An arginine stands out from a largely nonpolar helical face of the damage-inducible protein DinB from a Flavobacteriales bacterium, a positive charge among alanines and isoleucines. That face is the target for a 90-residue minibinder. All structures and binding effects here come from computation, not from measurement.

Target: MNYLRQFQYNEEIIGRYIDVLNDHPESPEMVKSQISHLLNALDMWVNRIEGSQSNTDVWQVHKPAQLHDLNQKCHNAIFHLLEIGNLRKLHTYENSKGETYRNTLDEVLTHLIIHSAHHRAQISMAWSEVEITPPVCDFIFWARDKNR

Starting binder: SDDEEDDEMQERMEEALFELYDRFMEQIDRGEISLEELRRIWEALISGLEEMLAAADSEHLRNIVVMLMLMVADMAASLYRDHAEVRQSQ

Computed backbone of the complex, before any changes:
């Protein structure tokens, strides 16, 4: 898996979703909450891997003006983990119930990519239902790039 | 090898997904498919890929299935966008 390329794409595409949200303040509340949740999940997992405390609640809804900075911050942290991290290293963390789990960095990064793509599709569906045009997704480039 | 067979499977599935995407684009242009029908079809594809992921017995196969899941999600997003554009142009 070429995670650097995947998260470069992820940052670019999420940025396009943020741009559409900023252009459409009439967007459904579900769209606003899901864009924030997508970014909060990135922040939460980065902090779990780094052993640090998250600055955001997973359910926090951010002001639209904050979203681009948060997107950049989360992805810069992921790029740092890719530069210095070990994909096979197990990271131990606790859920909100105090239960202990262990995942490799590889498993966390895979989860984040899938989680992000899933929420992007749900947001695009919600915008399409109210006739707001969702962002262009470059699936052709993504899907046909055999050099990954 | 098993990796070569999995790579061939990936290529065939990608080709099938592109053919499916093109057919749905035609149906969208003709007004023959709703957003709800598109959602159900792409959710079924994701569910099938989730089953393949759970059954994957190698890192190589797992990575292929993850890539197909990402492709499916972005294709769905693109079809939802195209559907909205066709409705707005009418």
């Amino acid at each position: 898996m070429n995670y650097l390329r995947q998260f470069q794409y992820n940052e670019e595409i999420i940025g396009r979703y943020i741009d559409v949200l900023n252009d459409h303040p009439e967007s459904p509340e579900m769209v606003k909450s899901q864009i924030s949740h997508l970014l909060n999940a990135l922040d939460m997992w980065v902090n779990r891997i780094e052993g640090s405390q998250s600055n955001t609640d997973v359910w926090q809804v951010h002001k639209p003006a904050q979203l681009h900075d948060l997107n950049q911050k989360c992805h810069n942290a992921i790029f740092h983990l890719l530069e210095i991290g070990n994909l096979r290293k197990l990271h131990t963390y606790e859920n909100s119930k105090g239960e202990t789990y262990r995942n490799t960095l590889d498993e966390v990064l895979t989860h984040l990519i899938i989680h992000s793509a899933h929420h992007r599709a749900q947001i695009s569906m919600a915008w399409s239902e109210v006739e707001i045009t969702p962002p262009v997704c470059d699936f052709i480039f993504w899907a046909r790039d055999k050099n990954r | 090898s098993d990796d070569e067979e999995d790579d061939e499977m990936q290529e065939r599935m990608e080709e099938a997904l592109f053919e499916l995407y093109d057919r749905f684009m035609e149906q969208i242009d003709r007004g023959e498919i709703s957003l709800e029908e598109l959602r159900r079809i792409w959710e079924a594809l994701i569910s099938g890929l989730e089953e393949m992921l759970a059954a994957a017995d190698s890192e190589h196969l797992r990575n292929i299935v993850v890539m197909l899941m990402l492709m499916v999600a972005d294709m769905a997003a693109s079809l939802y966008r195209d559907h909205a554009e066709v409705r707005q142009s009418q």

The arginine is target R120, and it forms a salt bridge with D74 on the binder's third helix. This helix supplies most of the interface, with help from the first two. Each round mutates the current lead, initially the starting binder. Residues belong to the binder unless marked as the target's.

## Round 1: F18Q

Following F18Q, the target is predicted to be bound less well than by the current lead. F18, in helix 1, rests against target I140 and R144, while the mutant has no reliable pose. Polar glutamine is probably a poor substitute beside an isoleucine.

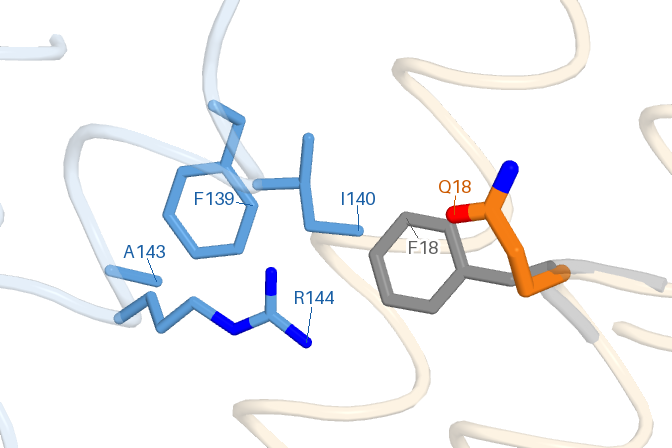
F18Q near target F139, I140, A143 and R144, with the old side chain gray, the new one orange and target residues blue. The close-ups each come from a single predicted structure, whose polar contacts are dashed; a bond that most other predictions lack is treated as absent in the text.

## Round 2: R62L and A73S

R62L with A73S is a large predicted regression. In the lead's helix 3, R62 pairs with target D106 and A73 touches target A117. The mutant cannot be placed confidently. Losing the salt bridge may matter, but this round cannot separate the mutations.

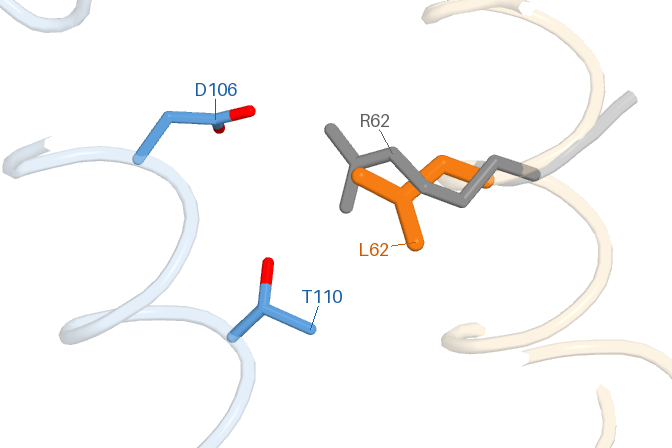
R62L beside target D106 and T110.

## Round 3: Y21M

The model reports impaired binding for Y21M. This helix 1 tyrosine has no consistent target contact, and the mutant's pose is uncertain, so the contacts leave the loss unexplained.

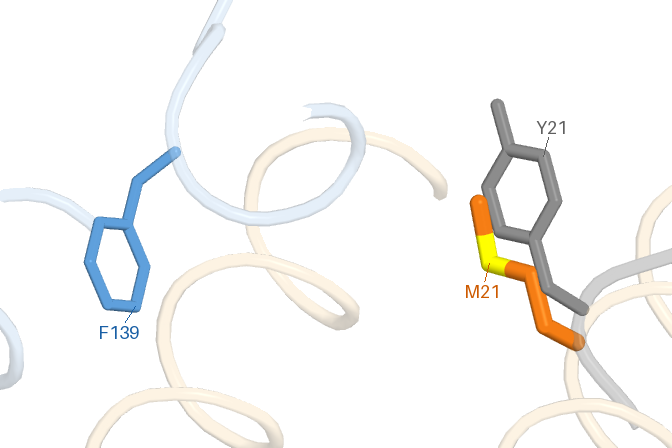
Y21M beside target F139.

## Round 4: Q88Y

Q88Y loosens the binder's predicted grip. Near the end of helix 3, Q88 hydrogen-bonds to target T133 and the backbone of target E131. No dependable pose emerges with tyrosine, whose rigid ring may be unable to preserve those bonds.

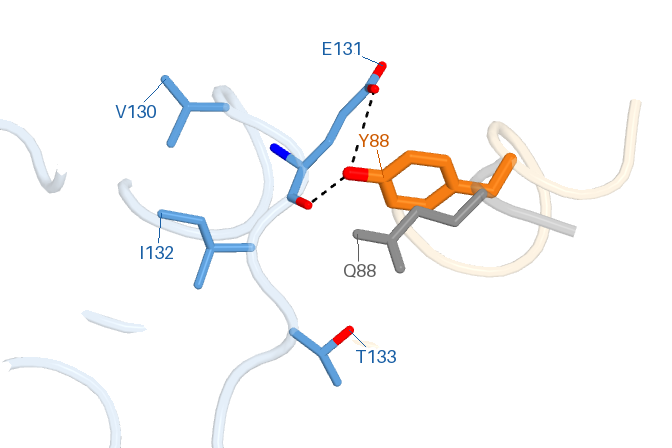
Q88Y with target V130, E131, I132 and T133.

## Round 5: L35R and E36D

With L35R and E36D in helix 2, predicted binding goes down. L35 lies against target M125, S128 and E129, whereas E36 has no steady partner. The mutant's placement is unresolved, but replacing the nonpolar leucine seems the likelier problem.

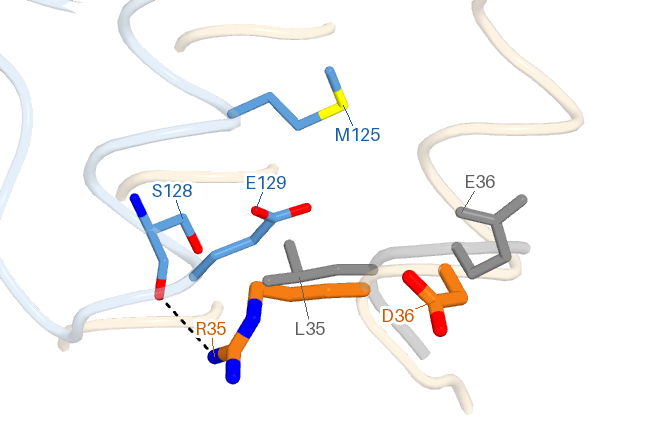
L35R and E36D near target M125, S128 and E129.

## Round 6: A73S

After A73S alone, the target is expected to be bound better. Serine keeps alanine's contact with target A117, and W42 in helix 2 now meets target H118, A121 and Q122, perhaps through a subtle shift in packing. This becomes the current lead, and it suggests that round 2's loss depends on R62L.

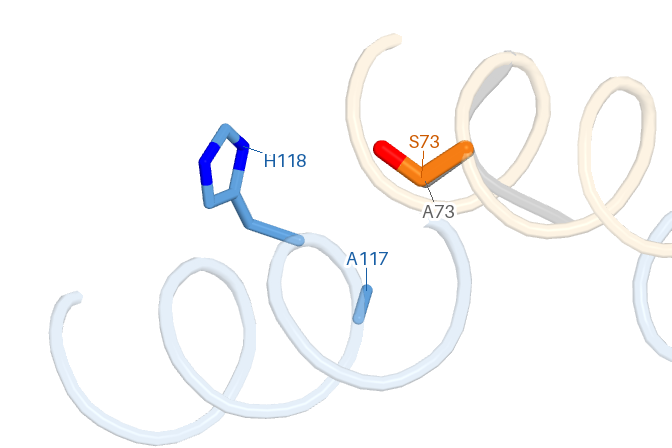
A73S beside target A117 and H118.

## Round 7: V66A and Q88K

V66A with Q88K is a large predicted improvement. In helix 3, V66 touches target M1, T110 and I114, while alanine reaches only the last. K88 keeps glutamine's hydrogen bonds. Elsewhere, D22 gains a salt bridge to target R144 and E85 a hydrogen bond to target T133, though W42 leaves target Q122 and S78 loses its bond to the backbone of target C137.

A smaller residue at 66 may let the helix settle better, but neither mutation is tested alone. Both carry forward.

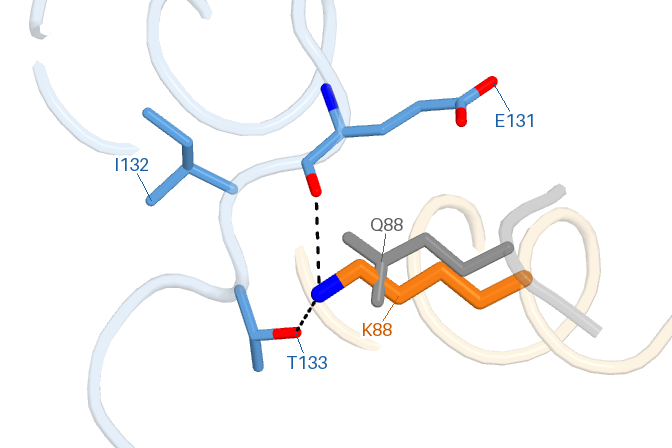
Q88K with target E131, I132 and T133.

## Round 8: L35Q and A77D

For L35Q with A77D, the model gives severely impaired binding and no trustworthy pose. A77, in helix 3, grazes target Y17, A121, S124 and C137. Aspartate would probably bury a charge in that tight space, while glutamine makes position 35 polar beside target M125.

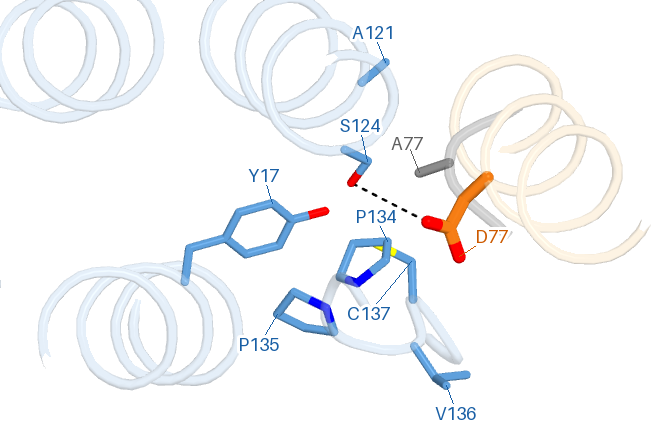
A77D among target Y17, A121, S124, P134, P135, V136 and C137.

## Round 9: E36Y and M69K

E36Y and M69K greatly loosen the modelled grip. Position 36 loses its faint contact with target M125. In helix 3, K69 lies against target I114 as methionine does, and a charge on that greasy surface may cost more than R39's new salt bridge to target E129 repays.

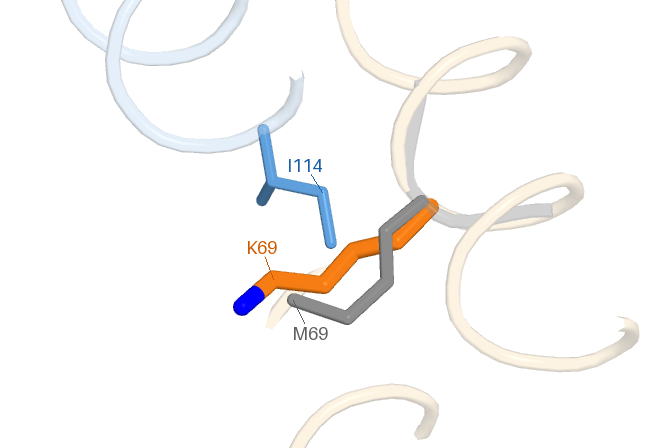
M69K beside target I114.

## Round 10: L35Y and R62I

L35Y and R62I send predicted binding far down, leaving the pose uncertain. Tyrosine may be too bulky for leucine's place against target M125, S128 and E129. Isoleucine removes a positive charge near target D106 and E107, although R62 only brushes them in this lead.

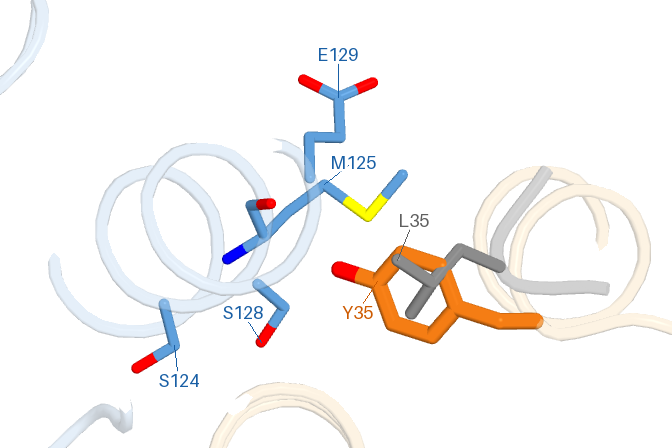
L35Y, laid onto the earlier design's pose, with target S124, M125, S128 and E129.

## Round 11: F18I and R87H

Following F18I and R87H, the target should be bound less well, according to the prediction. F18 sits against target I140, A143 and R144, a patch that isoleucine only skims. Late in helix 3, H87 gives up arginine's salt bridge to target E131. Either loss could be responsible.

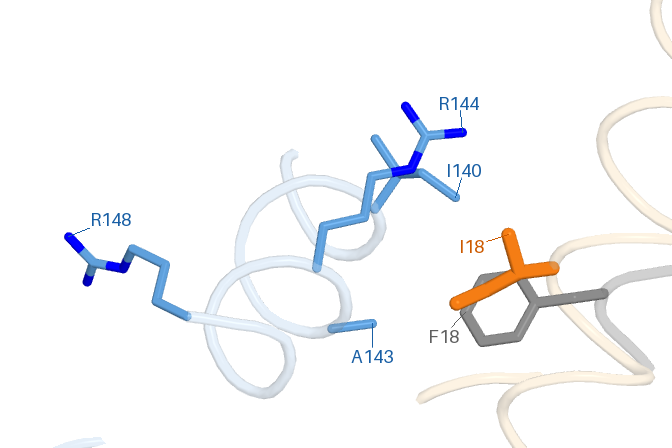
F18I near target I140, A143, R144 and R148.

## Round 12: F18Q and E36L

F18Q with E36L is a computed regression. Neither new side chain holds a steady target contact, and Y21 and D22 lose target I140 and R144, respectively. As in round 1, helix 1 appears to benefit from phenylalanine, though E36L may contribute here.

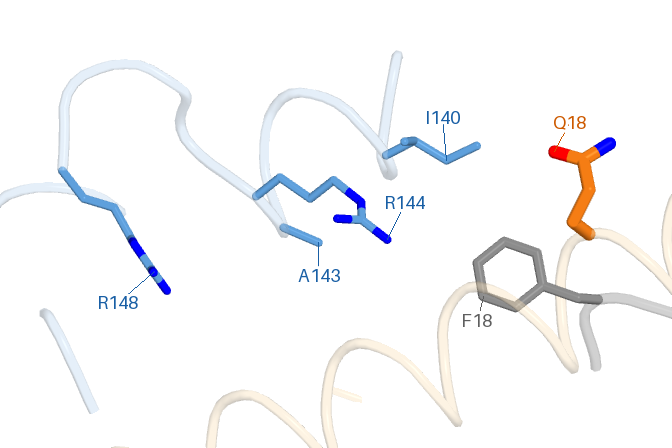
F18Q near target I140, A143, R144 and R148.

## Round 13: A77G

The model returns greatly impaired binding for A77G. Of alanine's light contacts with target Y17, A121, S124 and C137, glycine retains only the one to serine. The missing methyl probably leaves a cavity, and glycine may also destabilize the helix.

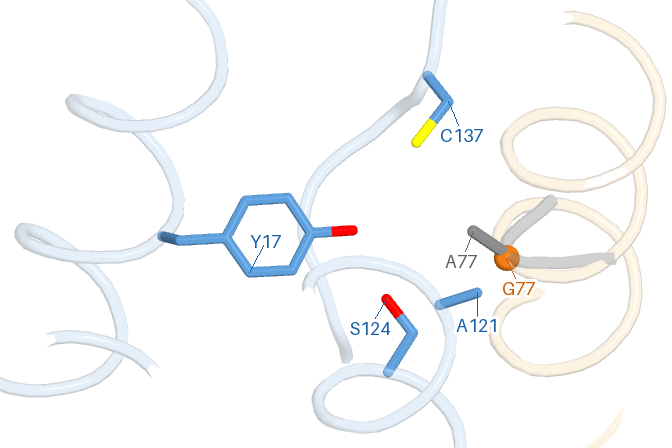
A77G among target Y17, A121, S124 and C137.

## Round 14: A66I and R87H

Altered by A66I and R87H, the binder has a much looser predicted grip. I66 reaches beyond target I114 to target M1 and T110, as valine once did. Meanwhile, helix 1 loses contacts with target I140 and R144, and position 87 again loses its salt bridge. Bulk at 66 may prop the binder away.

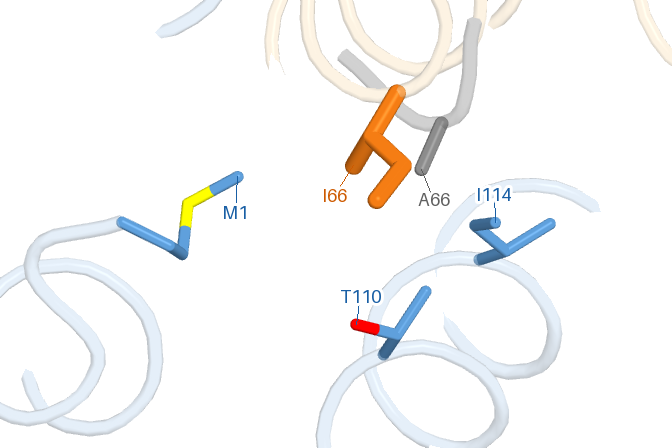
A66I with target M1, T110 and I114.

## Round 15: W42Y and A84V

With W42Y and A84V, predicted binding goes up. Y42 keeps tryptophan's contact with target A121, and also touches and hydrogen-bonds to target H118. In helix 3, V84 extends alanine's contact with target S128 to target E131. Either gain may outweigh the contacts helix 1 loses with target I140 and R144. The pair joins the current lead.

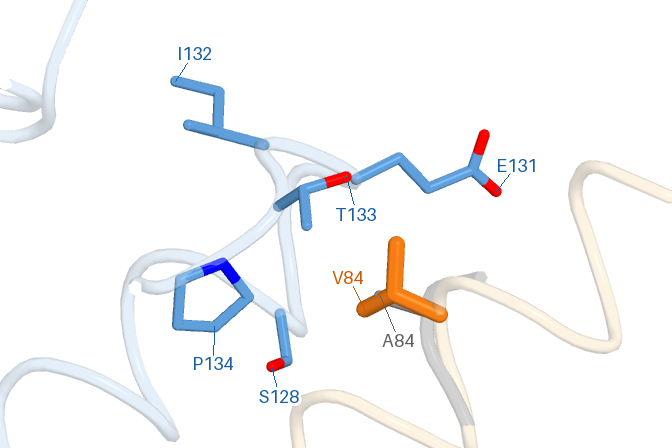
A84V with target S128, E131, I132, T133 and P134.

## Round 16: Y80L

After Y80L, the target is predicted to be held less tightly. Leucine preserves this helix 3 position's contacts with target S124 and M125 and its backbone hydrogen bond to target S128, but L35 loses target M125. The broad ring may help organize the neighboring packing.

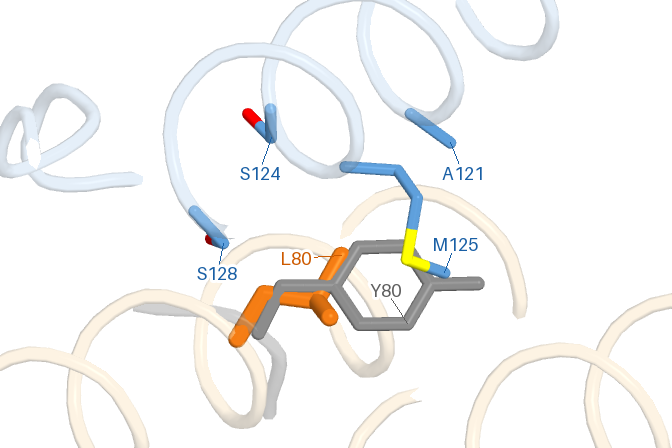
Y80L near target A121, S124, M125 and S128.

## Round 17: E59D and S89A

E59D with S89A makes essentially no predicted difference. Early in helix 3, D59 gains a salt bridge to target R88 but, like glutamate, remains near the negative charge of target D106. Neither residue at 89 engages the target consistently. The lead stays unchanged.

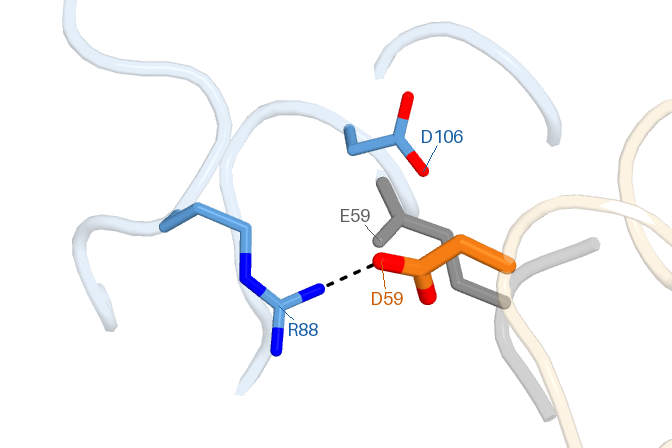
E59D with target R88 and D106.

## Round 18: L35E and A66I

For L35E with A66I, modelled binding is heavily impaired. E35 hydrogen-bonds to target S128, but trades leucine's contact with target M125 for one with the like-charged target E129. I66 again spreads onto target M1 and T110. Repulsion and crowding are both plausible causes.

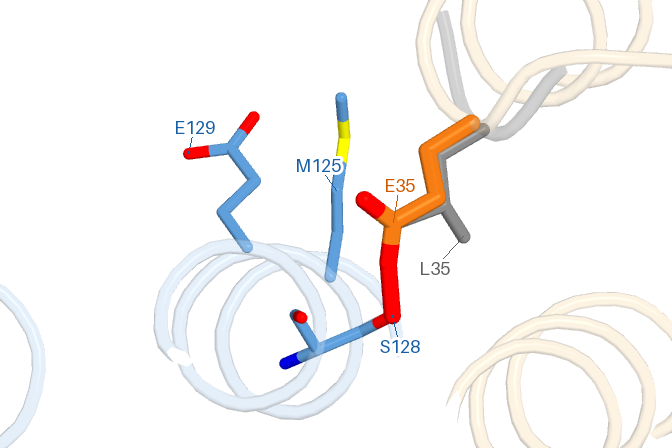
L35E beside target M125, S128 and E129.

## What this target wants

The best design is the round 15 lead, carrying W42Y, V66A, A73S, A84V and Q88K. It has a confidently modelled interface and is predicted to bind far better than the start.

Final binder: SDDEEDDEMQERMEEALFELYDRFMEQIDRGEISLEELRRIYEALISGLEEMLAAADSEHLRNIVAMLMLMVSDMAASLYRDHVEVRKSQ

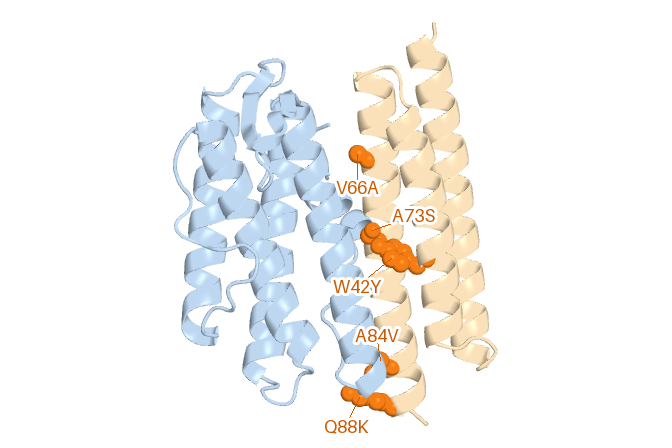
The final complex, with the target pale blue, the binder pale orange and side chains that differ from the start as orange spheres.

The predictions favor a long helix with small side chains facing the target: serine at 73, alanine rather than glycine at 77, and probably alanine at 66. Nonpolar M69 and L70 cover target I114 and I113. D74 holds target R120 and Y9, and R81 bonds to the backbone of target P134, though neither is tested by mutation. V84, R87 and K88 engage the loop around target E131.

On the flanking helices, the predictions favor phenylalanine at 18 and tyrosine at 21. With evidence only from paired mutations, they also favor leucine at 35 against target M125 and tyrosine at 42 against target H118.

They argue against removing the ring at 80 or placing tyrosine at 88. More tentatively, they disfavor charge at 35, 69 or 77, bulk at 66, and losing the arginines at 62 and 87 that face the target's acidic residues.